# Mutating a nanobody against a bacterial GNAT family N-acetyltransferase

The target was a bacterial GNAT family N-acetyltransferase: MREGPPQEEQAAADAPALETRVDQRLCYSLSFFARGELVGRAQLHFHDQRTVDIVDLFVVPERRGRGLGKAILRHCLTVARTLGARVVTAHTAPANRPAYRLFLSLGFRPCQEEHHLELDLDRI

The starting binder was a nanobody, numbered sequentially along its chain: QVQLQESGGGLVQAGGSLRLSCVASGRISSDSPMVWFRQAPGKERKFVAAILGTLLIYAESVKGRFTISRDNAKNTVHLQMNSLKPEDTAVYYCHSFLDNEPDDYWGKGTQVTVSS

Predicted starting complex, target first:
Amino acid sequence: MREGPPQEEQAAADAPALETRVDQRLCYSLSFFARGELVGRAQLHFHDQRTVDIVDLFVVPERRGRGLGKAILRHCLTVARTLGARVVTAHTAPANRPAYRLFLSLGFRPCQEEHHLELDLDRI
Amino acid sequence: QVQLQESGGGLVQAGGSLRLSCVASGRISSDSPMVWFRQAPGKERKFVAAILGTLLIYAESVKGRFTISRDNAKNTVHLQMNSLKPEDTAVYYCHSFLDNEPDDYWGKGTQVTVSS
Repeated sequence: MREGPPQEEQAAADAPALETRVDQRLCYSLSFFARGELVGRAQLHFHDQRTVDIVDLFVVPERRGRGLGKAILRHCLTVARTLGARVVTAHTAPANRPAYRLFLSLGFRPCQEEHHLELDLDRI
Repeated sequence: QVQLQESGGGLVQAGGSLRLSCVASGRISSDSPMVWFRQAPGKERKFVAAILGTLLIYAESVKGRFTISRDNAKNTVHLQMNSLKPEDTAVYYCHSFLDNEPDDYWGKGTQVTVSS
């Protein structure tokens, strides 16, 4: 049997109306240190060359409430911009008030849905 | 008030090496990112490598072959390009920006052509 990719089974024969598109995205994992100690993490997920999603932004519990989250988010934005991003997105519920207010404080604004926050780096 | 000027491009055979330089002037400091992008004919400009403080970032396609470095005394960044391939053929642009400012700064570019 001459076969395509190993992951292909008999799906195409059973689903005449379905179209499958596969998209691969770059992911960068960032770790933030202050005085040699880990203080936070984040991930950058590029949807294309210009659009990046900030995912899993995290400040270690013992360092919260000291402005560190804003510093970490600023650094995420600097790294994203360095990598060529012009639009940065994040997803967080308005009920998560510390995270939501943090994003708003750096110019993110809801777009279409309250959970979807967007920053246009051309407008900073 | 910020200017970036690239140099070091040229024609090289596949497997060869080139060293690009970018001299920054104006308000660019050692804390400013220095970034290389490249643009092949008919394609979008793509990220190649960056130096941001001590952080070095490379596109997967050049990792292990290209090395970015910075000479703060000369306000210059270098891109050492080894094991060059025809797909590395592009105009290479130097790029930087200042935090909290919307303006991006670009050099005029330097042509790199890798022949088979």

However plausible, the structures and binding effects described here were predicted by computation, not measured.

## Variant 1

With Phe97 to Tyr and Glu101 to Trp engineered into the binder, the target was predicted to find it a far looser partner. In CDR3, Phe97 had packed against target Thr78, Arg81 and Thr82, while Glu101 made a backbone hydrogen bond to Arg81. The variant could not be placed reliably. A buried hydroxyl or a bulky indole may have disturbed the loop, and the starting design remained the incumbent.

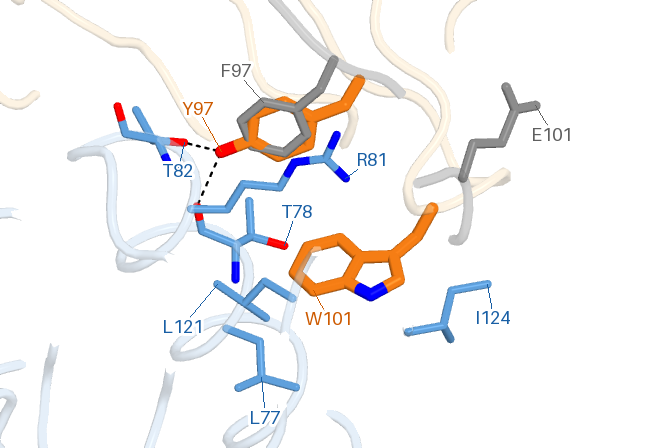
Phe97 to Tyr and Glu101 to Trp, with old side chains gray, new ones orange, and target residues, including Thr78, Arg81 and Thr82, blue. Throughout, dashed lines are the polar contacts of just the one model drawn; only those that persist from model to model count as bonds in the text.

## Variant 2

With Pro33 to Asn and Phe97 to Leu applied, predicted binding was greatly reduced. Binder Pro33 had only grazed target Thr82, whereas Phe97 had packed against it, and no dependable complex emerged. Leucine kept the hydrophobicity but not the flat ring, and losing proline may have loosened CDR1.

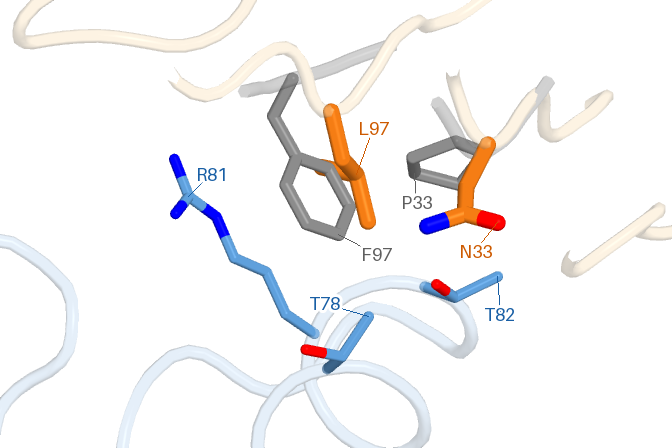
Phe97 to Leu and Pro33 to Asn, laid onto the incumbent's pose beside target Thr78, Arg81 and Thr82.

## Variant 3

The affinity of the variant carrying Asp99 to Glu and Asp103 to Gln was estimated to be higher than the incumbent's. Binder Asp99 had brushed target Thr78, and the longer glutamate also just reached target Arg74. Gln103 kept the backbone hydrogen bond to target Arg81 while shedding a charge. Extending an acid toward arginine plausibly helped, although neither mutation was tested alone. Both were carried forward.

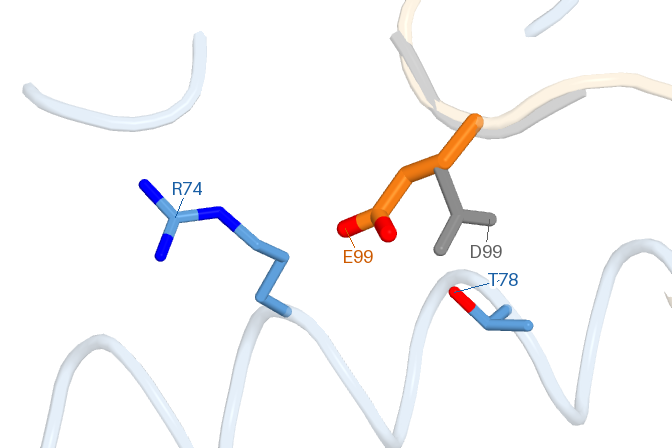
Asp99 to Glu beside target Arg74 and Thr78.

## Variant 4

Against the target, the variant with Ser29 to Thr and Leu52 to Ile was predicted to perform better than the incumbent. In CDR2, Leu52 had rested on target Thr78; isoleucine also covered Val79 and Thr82, although binder Ile57 lost its packing against target Leu83. Position 29 made no lasting contact either way. Isoleucine's branching near the backbone may have suited this helical surface, and both mutations were kept.

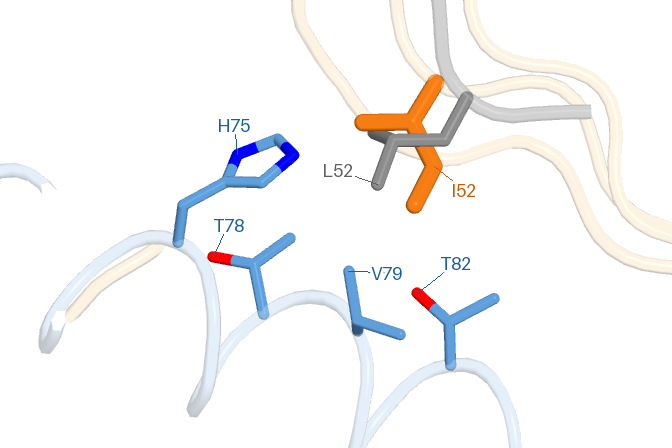
Leu52 to Ile beside target His75, Thr78, Val79 and Thr82.

## Variant 5

Engineering in Ile52 to Phe and Asn100 to Asp made the binder a looser predicted partner. Phe52 met target His75 and Thr78 but gave up Val79 and Thr82. Binder Asn100 had skimmed target Ile124, whereas aspartate formed a salt bridge with target Arg74. The new charge pair apparently could not offset the altered packing, and the incumbent stood.

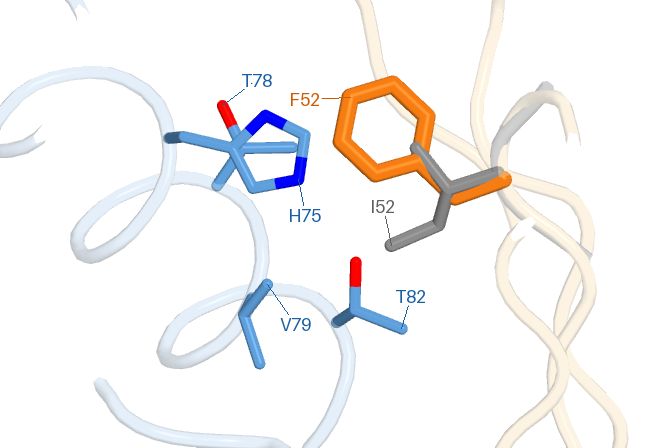
Ile52 to Phe beside target His75, Thr78, Val79 and Thr82.

## Variant 6

With Ile52 to Phe and Leu55 to Tyr applied, modelled binding fell sharply. Phe52 lay against target His75, Thr78 and Val79, again leaving Thr82. Binder Leu55 had lightly touched His75 and Val79, and tyrosine grazed only His75. A salt bridge that the incumbent made between its Glu99 and target Arg74 also disappeared. Two added rings may have shifted the binder on the helix; neither was kept.

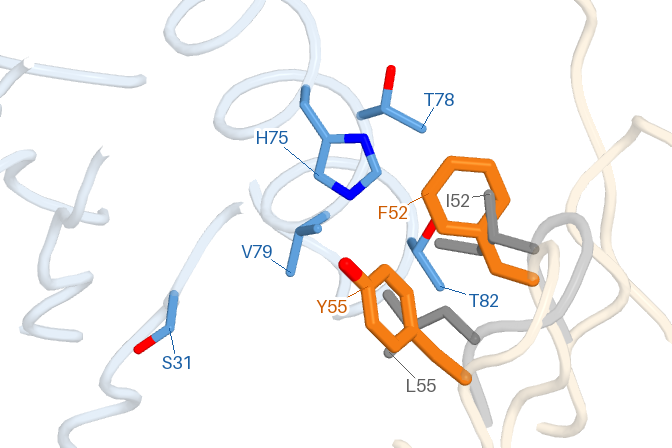
Ile52 to Phe and Leu55 to Tyr near target His75, Thr78, Val79 and Thr82.

## Variant 7

For the variant with Ser32 to Thr and Met34 to Leu, estimated affinity was higher than the incumbent's. Neither CDR1 position held a steady target contact before or after, and binder Ile52 lost its packing against target Val79. The contacts therefore did not explain the gain, though a change in the loop's internal packing was possible. This variant became the incumbent.

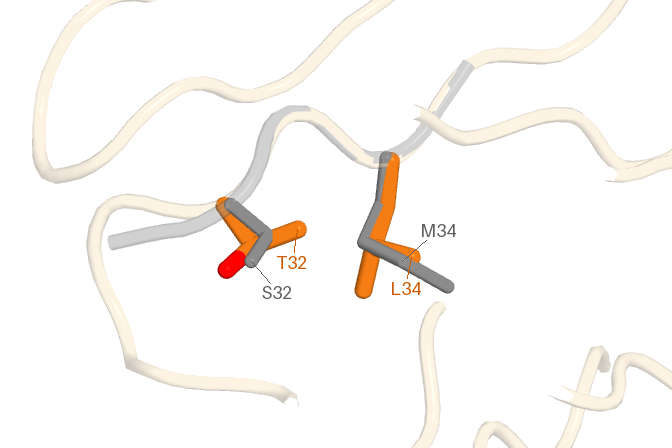
Ser32 to Thr and Met34 to Leu, with no target residue near enough to draw.

## Variant 8

The variant with Ile57 to Leu and Phe97 to Val was predicted to perform far worse than the incumbent. Binder Ile57 had only skirted target Tyr28, Val79 and Leu83, while Phe97 spanned Thr78, Arg81 and Thr82. No reliable binding arrangement remained. Valine was probably too small to fill the ring's place, although Leu57 may have contributed.

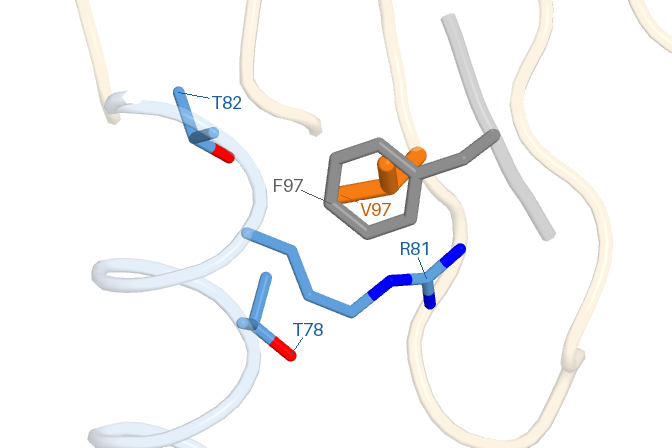
Phe97 to Val beside target Thr78, Arg81 and Thr82.

## Variant 9

Once Phe97 to Tyr and Pro102 to Arg were introduced, the target was expected to find the binder a much looser partner. Binder Pro102 had packed against target Asp122 and made a backbone hydrogen bond to target Arg81, which Phe97 also touched. The variant's placement was uncertain, perhaps because two supports for the same arginine changed together.

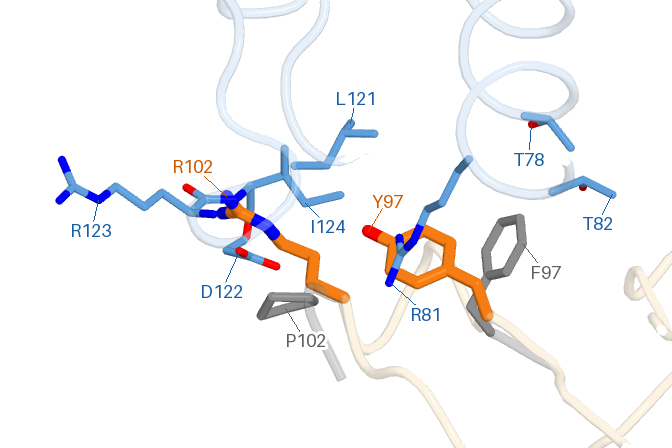
Pro102 to Arg and Phe97 to Tyr, laid onto the incumbent's pose near target Thr78, Arg81, Thr82 and Asp122.

## Variant 10

With Val35 to Ile and Pro102 to Arg applied, computed binding was greatly reduced. Binder Val35 had sat against target Thr82, and Pro102 against Asp122, but no new contacts could be trusted. Isoleucine's extra carbon may have crowded Thr82, while arginine removed proline's backbone constraint and could have repelled target Arg81.

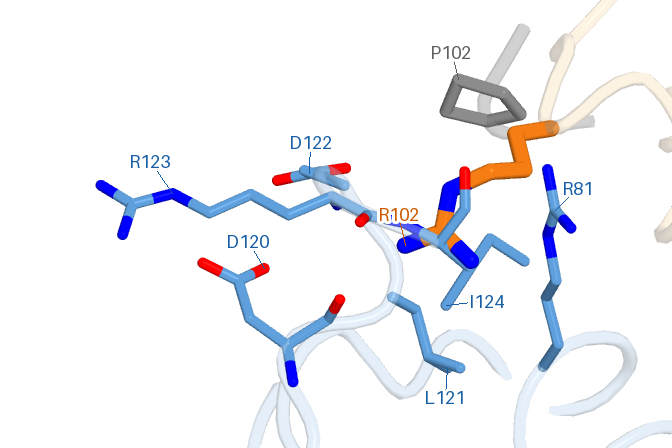
Pro102 to Arg, laid onto the incumbent's pose near target Arg81, Asp122 and Arg123.

## Variant 11

The affinity of the variant with Ile52 to Pro and Asp104 to Glu was estimated to be far below the incumbent's. Binder Ile52 had covered target Thr78 and Thr82, and Asp104 had formed salt bridges with target Arg81 and Arg86. No convincing complex was found. Proline may have distorted CDR2, or the longer glutamate may have misplaced its charge between the arginines.

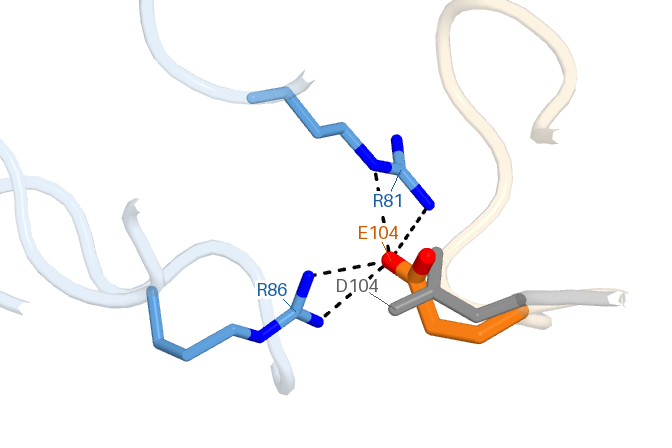
Asp104 to Glu beside target Arg81 and Arg86.

## Variant 12

Against the target, the variant with Val35 to Leu and Pro102 to Lys performed far worse than the incumbent in the predictions. The original residues had packed against target Thr82 and Asp122, respectively; their replacements could not be located with confidence. Leucine may have needed too much room, and flexible lysine probably could not hold CDR3 as proline had.

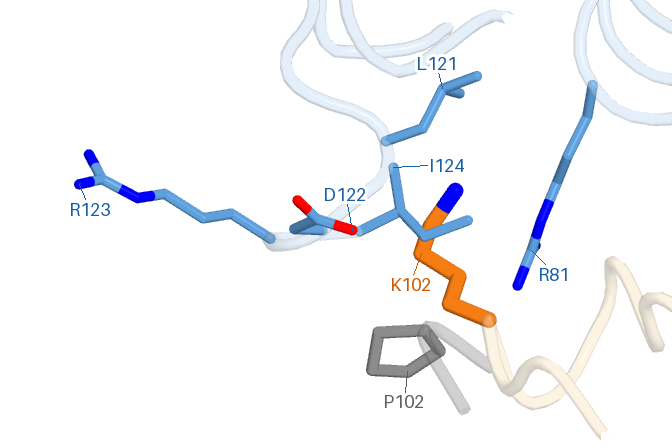
Pro102 to Lys, laid onto the incumbent's pose near target Arg81 and Asp122.

## Variant 13

Building in Ala50 to Phe and Pro102 to Leu made the binder a far looser predicted partner. In CDR2, Ala50 had just touched target Thr82, but a light contact need not imply room for a ring. The binding geometry was unresolved. Leucine kept position 102 nonpolar, yet may have lacked the shape needed beside target Arg81 and Asp122.

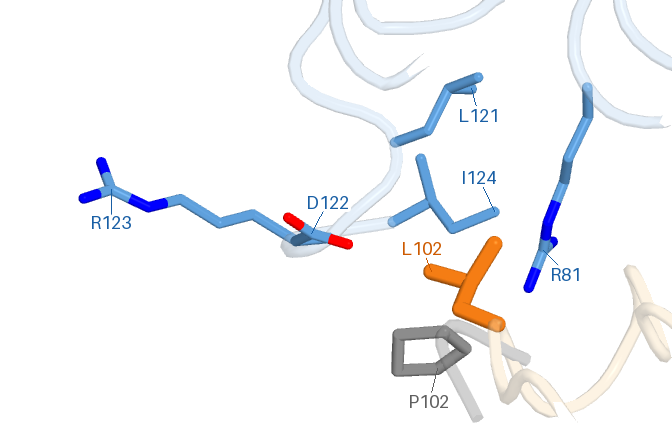
Pro102 to Leu, laid onto the incumbent's pose near target Arg81 and Asp122.

## Variant 14

With Ala50 to Thr and Pro102 to Asp applied, binding was expected to be much reduced. No trustworthy fit replaced the old contacts with target Thr82, Arg81 and Asp122. Acidic, basic and nonpolar replacements for binder Pro102 had now fared alike, suggesting that its ring mattered more than charge, although each came with another mutation.

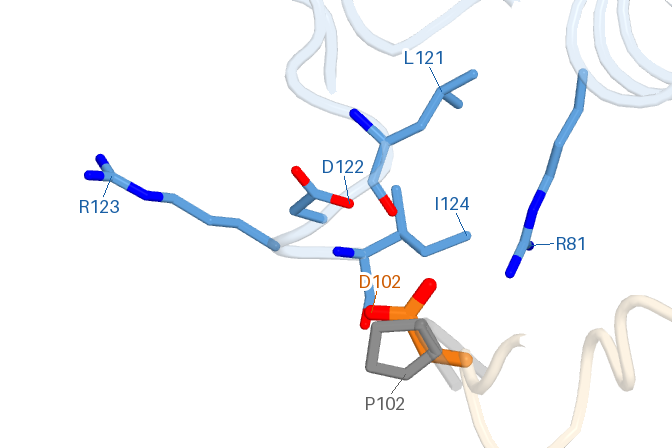
Pro102 to Asp, laid onto the incumbent's pose near target Arg81 and Asp122.

## Variant 15

For the variant with Ala50 to His and Phe97 to Trp, estimated affinity was far lower than the incumbent's. Both original side chains had touched target Thr82, alanine only lightly, and both replacements were larger. The variant found no well-defined position, possibly because it crowded the same stretch of helix at two points.

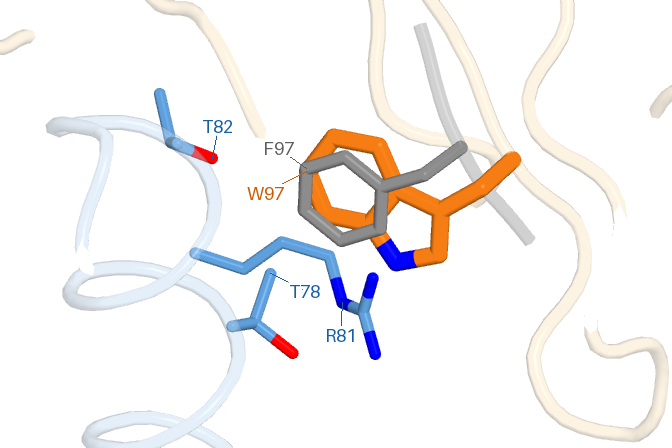
Phe97 to Trp beside target Thr78, Arg81 and Thr82.

## Variant 16

The variant with Pro33 to Ile and Phe97 to Trp was predicted to perform far worse than the incumbent. Binder Pro33 had brushed target Thr78 and Thr82, where Phe97 also packed, and the new complex was too uncertain to interpret. Aromatic character alone seemed insufficient at position 97, though a reshaped CDR1 could also have been responsible.

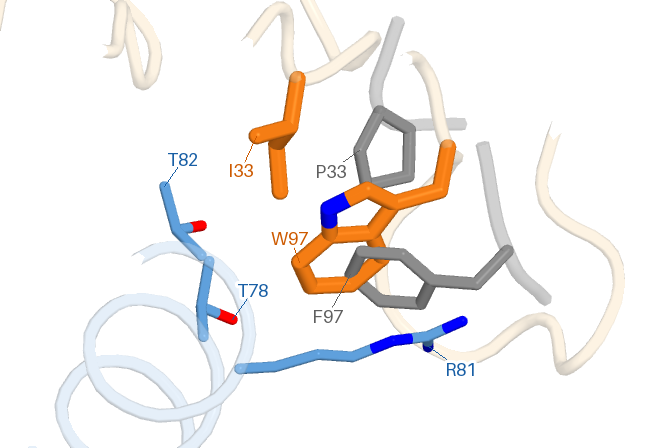
Phe97 to Trp and Pro33 to Ile beside target Thr78, Arg81 and Thr82.

## The final design

Variant 7 was the best overall, with far better predicted binding than the start. It carried Ser29 to Thr, Ser32 to Thr, Met34 to Leu, Leu52 to Ile, Asp99 to Glu and Asp103 to Gln.

Its sequence was: QVQLQESGGGLVQAGGSLRLSCVASGRITSDTPLVWFRQAPGKERKFVAAIIGTLLIYAESVKGRFTISRDNAKNTVHLQMNSLKPEDTAVYYCHSFLENEPQDYWGKGTQVTVSS

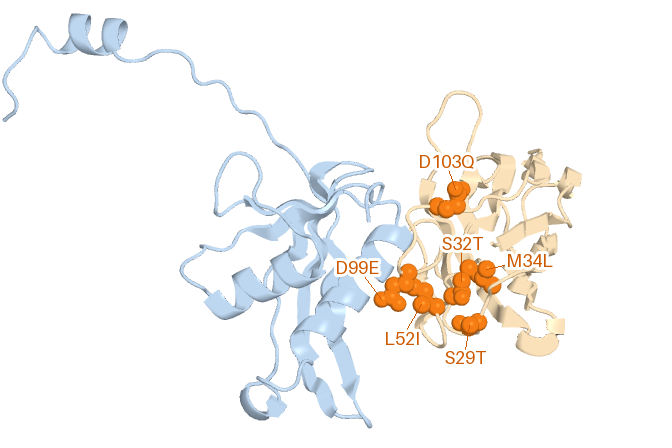
The final complex, with the target pale blue, the binder pale orange, and side chains differing from the start as orange spheres.

## What the target wanted from a binder

The predictions favored compact hydrophobic packing around the target's helical Thr78 and Thr82, supplied by binder Val35, Ile52 and Phe97. The framework rings of Phe37 and Phe47, never varied, extended this surface onto target Gly84 and Leu83.

They also favored a CDR3 matched to the target's arginines. Binder residues 101 to 103 made backbone hydrogen bonds to Arg81, Asp104 paired with Arg81 and Arg86, and the long acid Glu99 reached Arg74. Rigid Pro102 added packing against target Asp122.

Because mutations came in pairs, individual effects remained inferences. The clearest warning was against replacing binder Phe97 or Pro102, since every such variant fared far worse. The predictions also discouraged enlarging Val35 or Ala50, placing phenylalanine or proline at position 52 and, less certainly, lengthening Asp104. They favored modest changes around a preserved core.